Reshaping a minibinder against ClpC

The target, from the ATP-dependent Clp protease ATP-binding subunit ClpC of Streptosporangiaceae: MFEKFTDRARQVVILSQNEARTLGHGSIDTEHILLGLLREGGGLAAQVLTSLGLSLEDVRLRVKEIVGHGQSAPPEFLPYTAAAGAVLQSSNQESAQRGHDRIGTEHILLALLRDRGSVAAQILVACGLDNDRVARATEELVRQYYPAG

The starting binder, 92 residues long: DDDELEELFEAFLDLAEKYGLPDLYKELQFVKSKGDSDEKLKKLVEVLKKVFEEIKKEYKEAKENGDEDSEDLLFIAPMIQAFIHYYKNKMQ

The two are predicted to dock like this:
């Protein structure tokens, strides 16, 4: 499982923790995964999100507005919420059900979009989007990237 | 969900071997060999807490020594923690 994550997908996981720590938050949640996807910047997930008009800076401001800024000096490794843990777990399933052999940033994004009640989903709505619109754009880019055979 | 559980055991057995954790490797093998899927998952979560503590030690040592492998541990440690938290919340 861990070896299936692409280098960019691994960076998303690392950067998600960094974003939570920078905001002074005590746990990693779905909004931090969204920030990690944008901050990674080079994968298919970042391409979809930026093509739809999201920027890292705007999403960071929205996270602060909705969640707030936390205390400084959190521990080195923050706990995941159940919702954020589900995203990482389900990323493997998003890849496997498509017959893909790696877990890319696109699979993390697809897993993230499964939860319409998450803080990440609220941020997308605040930016004039919704999970279904982002998912359709992601599926289209995934179809173009993965050869039809 | 037996396929998911099998993949988890294989992933953590490989990880315990990679980082030289023979006691945890043996414990994972024992847990994998006994019980139904619910009991295996419950015991796996308990073993993963021990794996997480050992991986944190590996990270601290690698970071202090300037070891390049510390970046891999920045991915692995939070992934273990995410799985622990996710499966713990699926308890009955």
């Amino acid at each position: 499982m861990f070896e299936k994550f692409t280098d960019r997908a691994r960076q998303v996981v690392i950067l998600s923790q960094n974003e939570a720590r920078t905001l002074g938050h005590g746990s990693i949640d779905t909004e931090h995964i969204l920030l990690g996807l944008l901050r990674e910047g080079g994968g298919l997930a970042a391409q979809v999100l930026t093509s739809l008009g999201l920027s890292l800076e705007d999403v960071r401001l929205r996270v602060k507005e909705i969640v707030g800024h936390g205390q400084s000096a959190p521990p080195e490794f923050l706990p995941y919420t159940a919702a954020a843990g589900a995203v990482l777990q389900s990323s493997n399933q998003e890849s496997a059900q498509r017959g893909h052999d790696r877990i890319g940033t696109e699979h993390i994004l697809l897993a993230l979009l499964r939860d319409r009640g998450s803080v990440a989903a609220q941020i997308l709505v605040a930016c004039g989007l919704d999970n279904d619109r982002v998912a359709r754009a992601t599926e289209e880019l995934v179809r173009q990237y993965y050869p039809a055979g | 969900d037996d396929d998911e559980l099998e993949e988890l055991f294989e992933a953590f057995l490989d990880l315990a071997e990679k980082y030289g954790l023979p006691d945890l490797y043996k414990e994972l093998q024992f847990v994998k060999s006994k019980g139904d899927s619910d009991e295996k998952l419950k015991k796996l979560v308990e073993v993963l807490k021990k794996v997480f503590e050992e991986i944190k030690k590996e990270y601290k040592e690698a970071k202090e020594n300037g070891d390049e492998d510390s970046e891999d541990l920045l991915f692995i440690a939070p992934m273990i923690q995410a799985f622990i938290h996710y499966y713990k919340n699926k308890m009955q």

The site combines a largely nonpolar patch (target M1, F2, F5, V13, I14 and L88), a loop (target E76 to T81) and the helix carrying target Q89. The binder meets it with helices 1, 3 and 4. All structures and binding changes here come from a computer model that predicts and scores interfaces, not from measurement.

Each candidate makes swaps in the template, the best binder so far, and is compared with it.

What does F12Y/E71L/A82Q do to the starting binder? F12 rests on target F2, E71 grazes target I14, and A82 sits against target Y80.

Result: The combination is predicted to be harmful. Y12 and L71 behave like their predecessors, and Q82 adds target G85, but binder P78 leaves target V13 and binder I76 leaves target F2. The longer side chain at 82 may nudge helix 4 out of place, though the three swaps cannot be separated.

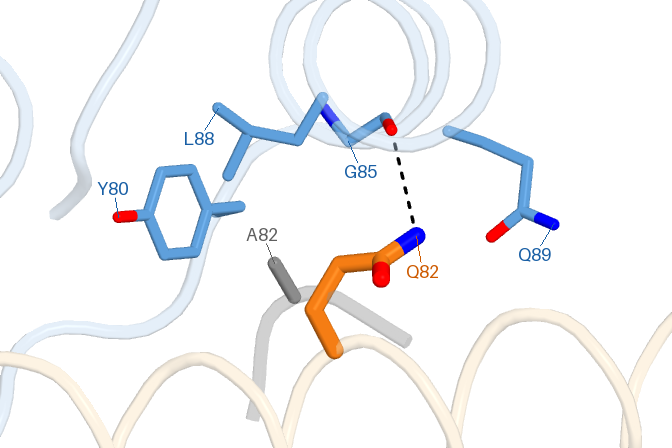
A82Q near target Y80, G85, L88 and Q89, with the old side chain gray, the new one orange and target residues blue. Here and below, any dashes link polar atoms that lie close in one sampled model; the discussion ignores those that don't recur across predictions.

How does E71F fare alone, putting a ring where glutamate only brushes target I14?

Result: It is predicted to be harmless but no gain, so the template stays. F71 hardly reaches target I14 either, and presumably has too little surface to bury.

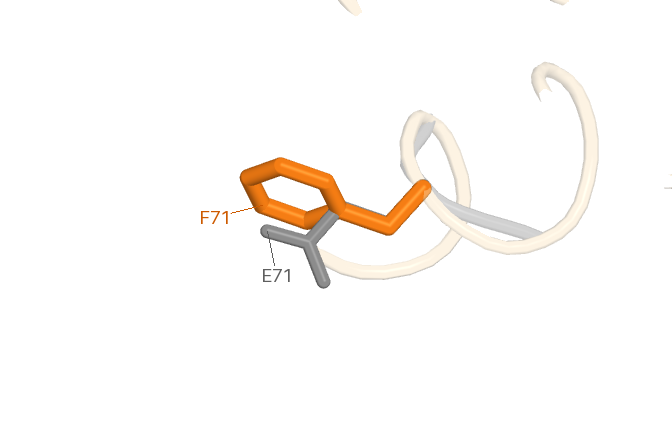
E71F, with no target residue near enough to draw.

What about K56P/F83R/H85I? K56 lies on target F77, and F83 on target M1, F2 and Q89. H85 touches target Y80 and T81 and hydrogen-bonds to the backbone of that Y80.

Result: This candidate is inferior by the score. P56 keeps its contact, but R83 only skims target F2 and Q89, and I85 shifts to target A82. Losing the ring at 83 and putting proline in a helix are both plausible costs.

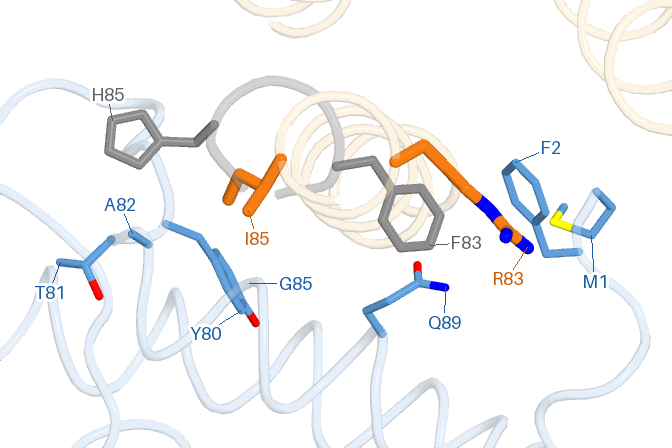
F83R and H85I among target M1, F2, Y80, T81, A82 and Q89.

Does L8M/A11D/L74A help or hurt? L8 just reaches target M1, A11 touches target F2, and L74 lies against target I14 and F77.

Result: The set is predicted to be helpful and becomes the template. M8 settles on target M1, while D11 hydrogen-bonds to that residue's backbone and touches both it and target F2. A74 keeps only target I14. A closer hold on the start of the target chain may explain the gain, though no swap is tested alone.

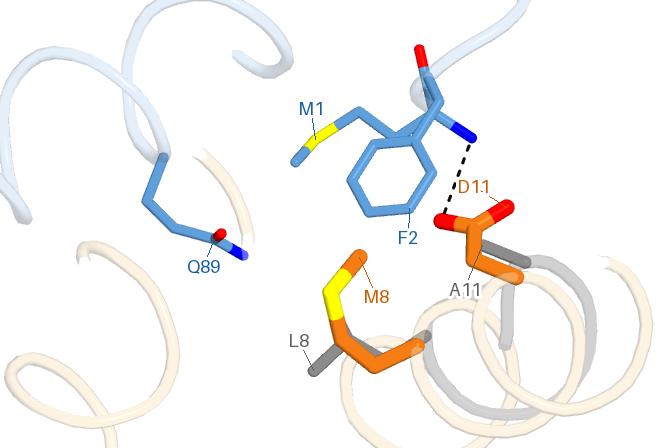
A11D and L8M beside target M1, F2 and Q89.

What follows from K56Y/F83A/Y86D? K56 contacts target F77, F83 covers target M1, F2 and Q89, and Y86 leans on target A86 and Q89.

Result: By the score, the candidate is inferior. Y56 stays on target F77, but A83 is left with a faint touch on target Q89, and D86 loses target A86. Removing two rings probably uncovers too much of the site.

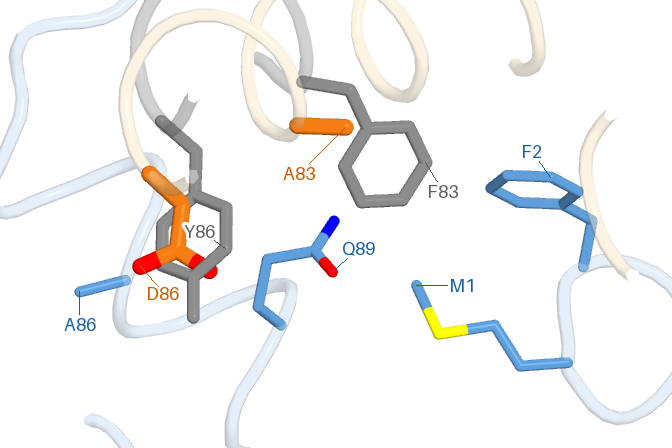
F83A and Y86D facing target M1, F2, A86 and Q89.

F75 nestles among target F2, F5, R10, V13 and I14. What happens with F75E?

Result: This single swap is predicted to be very harmful, and the model can no longer place the binder with confidence. Although target R10 is nearby, the pocket is mostly nonpolar, so it likely resists a buried charge and needs the ring to fill it.

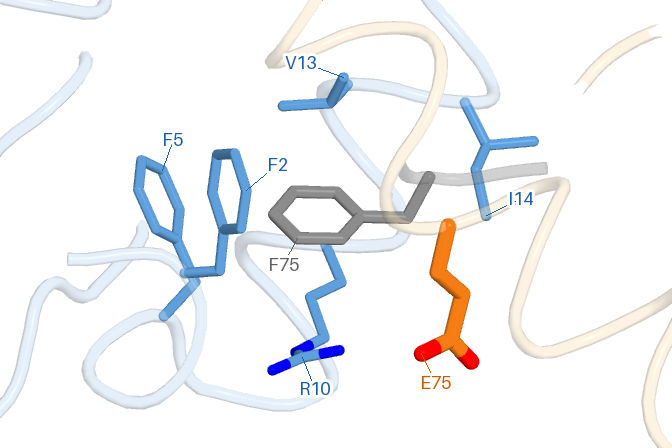
F75E, overlaid on the template's pose, with target F2, F5, R10, V13 and I14.

Where does Y59R/E71V/A82N lead? Y59 hydrogen-bonds to target E76 and lies across it and target F77. E71 grazes target Q11 and I14, and A82 touches target Y80.

Result: It is far inferior by the score. R59 forms a salt bridge with target E76, V71 remains peripheral, and N82 adds target G85. However, binder P78 slips off target V13, and binder K18 nears the like charge of target R10. As with A82Q, a larger residue at 82 may be displacing the helix.

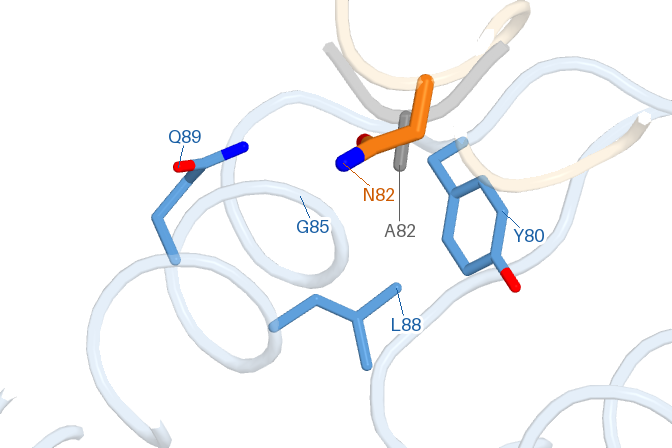
A82N beside target Y80, G85, L88 and Q89.

What is the effect of Y86Q, at a tyrosine that rests on target A86 and Q89?

Result: The swap is predicted to be harmful. Q86 retains target Q89 but not target A86, just as aspartate did, and binder E4 loses its hydrogen bond to target Q89. The broad ring seems to cover this helix better than a slimmer polar group.

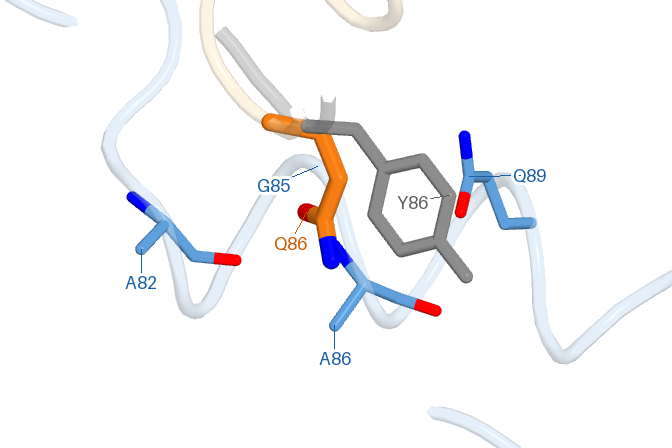
Y86Q opposite target A82, G85, A86 and Q89.

How does E7K/Y59M/F83Y compare? E7 forms a salt bridge with target K4, Y59 engages target E76 and F77, and F83 meets target M1, F2 and Q89.

Result: The template is superior by the score. K7 finds no stable partner and M59 keeps only target F77, while Y83 preserves the phenylalanine's contacts. The lost polar links to target K4 and E76 are the likeliest cause.

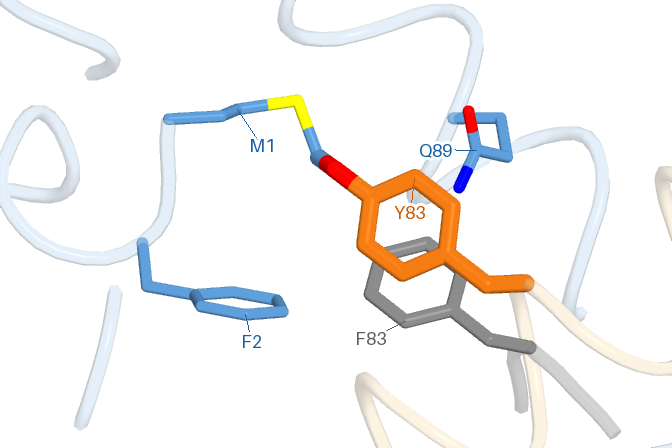
F83Y with target M1, F2 and Q89.

What comes of D72Q/F75M/A77V? D72 pairs with the charge of target R10, F75 fills the nonpolar pocket, and A77 touches target F77.

Result: Together they are predicted to be very harmful. Q72 hydrogen-bonds to target E3 instead, and V77 stays on target F77. M75 holds only target R10 and V13, and binder K63 loses its salt bridge to target E76. Given F75E, an underfilled pocket is the leading suspect, even with a nonpolar replacement.

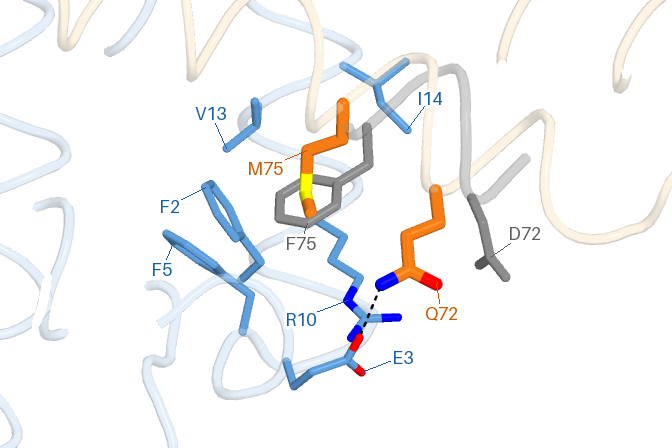
F75M and D72Q near target F2, E3, F5, R10, V13 and I14.

What does E4D/E7I/A82N change? E4 hydrogen-bonds to target Q89, E7 pairs with target K4, and A82 abuts target Y80.

Result: The score rates this candidate inferior. Neither D4 nor I7 holds a lasting contact. N82 stays on target Y80, but binder P78 again leaves target V13, and binder F83 leaves target M1 and F2. Broken polar links and crowding at 82 could both contribute.

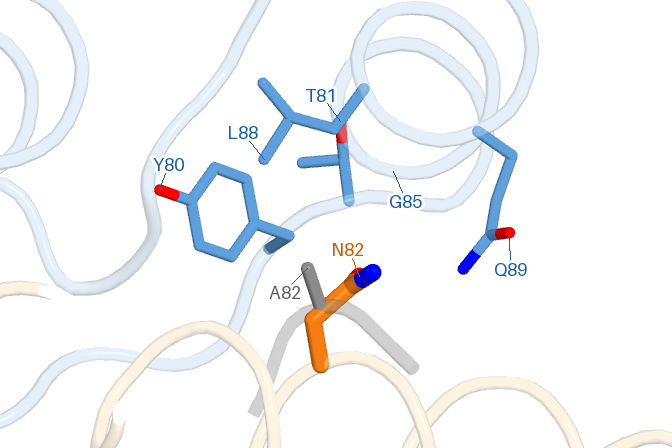
A82N amid target Y80, T81, G85, L88 and Q89.

Q81 only skims the target loop from F77 to Y80. What if Q81N shortens it by one carbon?

Result: The swap is predicted to be helpful and is carried forward. N81 hydrogen-bonds to the backbone of target L78, and binder L15 and I76 regain target F2, although binder H85 loses its backbone bond to target Y80. The shorter side chain apparently puts its amide where the loop can use it.

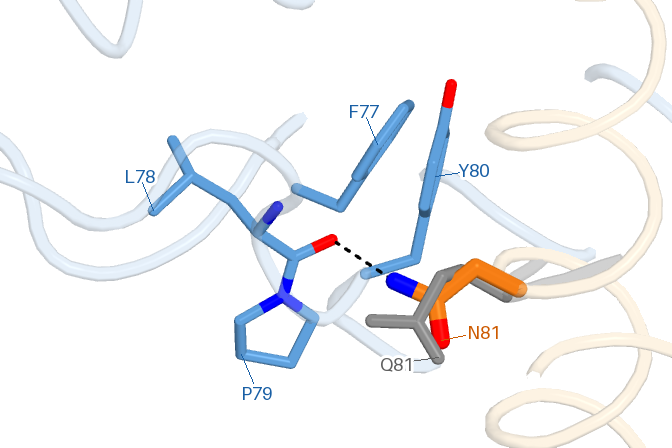
Q81N along target F77, L78, P79 and Y80.

How does K56Y/K63R/E71V perform? K56 rests on target F77, K63 makes a salt bridge with target E76, and E71 brushes target Q11 and I14.

Result: It proves far inferior by the score. Y56 and R63 keep their predecessors' contacts, and V71 still grazes target I14. Binder F75 loses target F2, which may matter, but the contacts do not explain so large a drop.

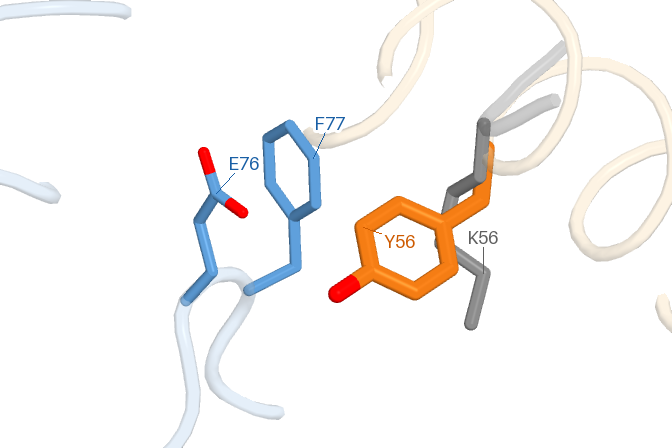
K56Y next to target E76 and F77.

What should be expected of I55L/D72M/H85A? I55 has no regular partner on the target, D72 forms a salt bridge with target R10, and H85 lies on target P79 and Y80.

Result: This candidate is superior by the score and takes over as the template. L55 makes no lasting contact, M72 lies along target R10, and A85 keeps target Y80, while binder A82 now reaches target L88. Less bulk at 85 may let the helix settle closer, and methionine can pack against arginine's carbon chain, but the credit cannot be divided.

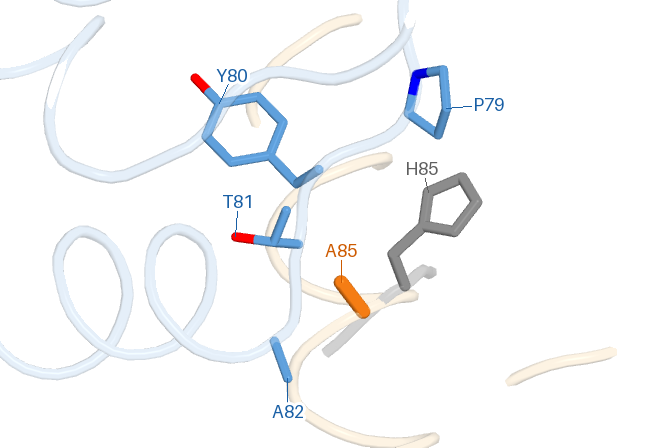
H85A beside target P79, Y80, T81 and A82.

What does L13I/E71F/I80T do? L13 makes no consistent target contact, E71 now hydrogen-bonds to target Q11, and I80 lightly touches target F2.

Result: The trio is predicted to be very harmful, and no reliable binding pose emerges. E71F was harmless earlier, but here it removes a hydrogen bond. The other swaps might disturb the binder's own core, since both introduce beta-branching or polarity into helices; without a pose, the cause stays uncertain.

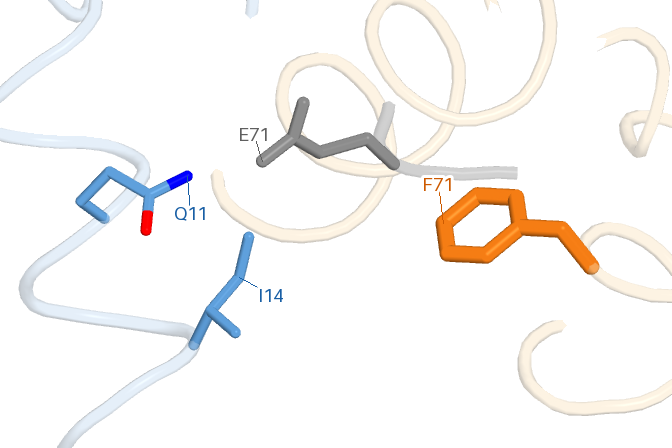
E71F, superimposed on the template's pose, near target Q11 and I14.

And K60Y/M79L/F83L? K60 has no steady hold on the target, M79 sits among target F2, F5, V13 and L88, and F83 covers target M1, F2 and Q89.

Result: The set is predicted to be harmless, with no clear gain, and is not kept. Y60 hydrogen-bonds to target E76 and touches target F77, and L83 keeps the ring's partners. Meanwhile L79 loses target V13 and binder F75 loses target F2, so gains and losses may cancel.

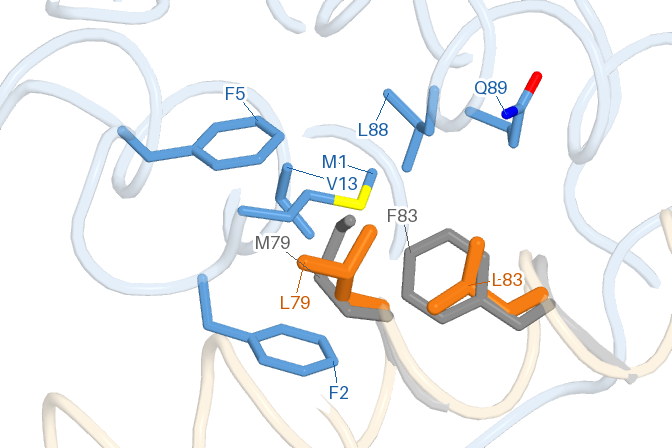
M79L and F83L against target M1, F2, F5, V13, L88 and Q89.

How does F52M/M79F/A82D turn out? F52 touches target F77, M79 lies in the nonpolar patch, and A82 fits against target Y80 and L88.

Result: By the score it is far inferior. M52 keeps its contact, but F79 trades target F5 and V13 for target Y80. D82 hydrogen-bonds to the backbone of target Y80 yet loses target L88, and binder P78 and K63 part from target F77 and E76, respectively. A rigid ring and a charge in this tight space probably shift helix 4.

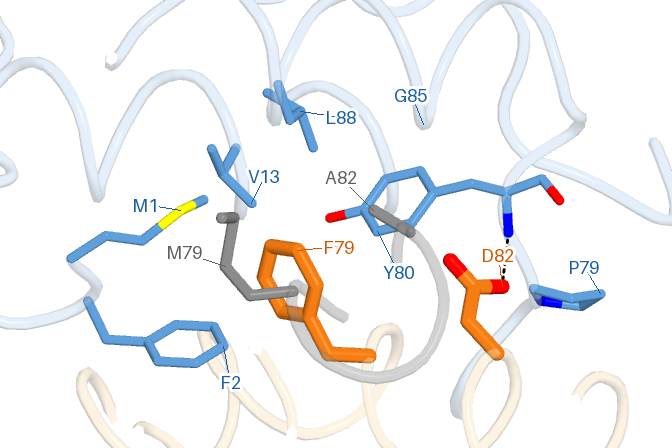
M79F and A82D among target M1, F2, V13, P79, Y80, G85 and L88.

The best design carries L8M/A11D/I55L/D72M/L74A/Q81N/H85A. It is far superior to the start by the score, and its interface is predicted with confidence: DDDELEEMFEDFLDLAEKYGLPDLYKELQFVKSKGDSDEKLKKLVEVLKKVFEELKKEYKEAKENGDEDSEMLAFIAPMINAFIAYYKNKMQ

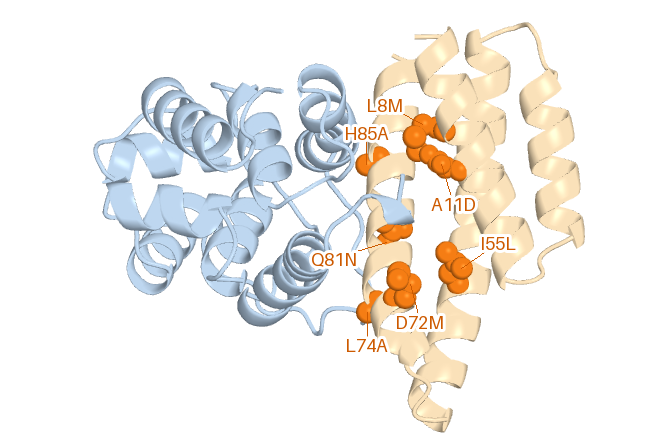
The final complex, with the target pale blue, the binder pale orange and side chains changed from the start as orange spheres.

The predictions favor a nonpolar center on binder helix 4: phenylalanine at 75 in the pocket of target F2, F5, V13 and I14, methionine or perhaps leucine at 79, and a sizeable nonpolar residue at 83 over target M1 and F2. Around that center they favor tyrosine at 86 against target A86 and Q89, asparagine at 81 for the backbone of target L78, and alanine at 82.

Evidence from grouped swaps is less direct, but supports binder M8 and D11 at target M1, binder M72 along target R10, alanines at 74 and 85, and keeping binder Y59 and K63 at target E76. The predictions argue against charge or a poorer fit at 75, larger polar residues at 82, and losing the ring at 86. A new salt bridge or hydrogen bond is not expected to make up for disturbed packing at the center.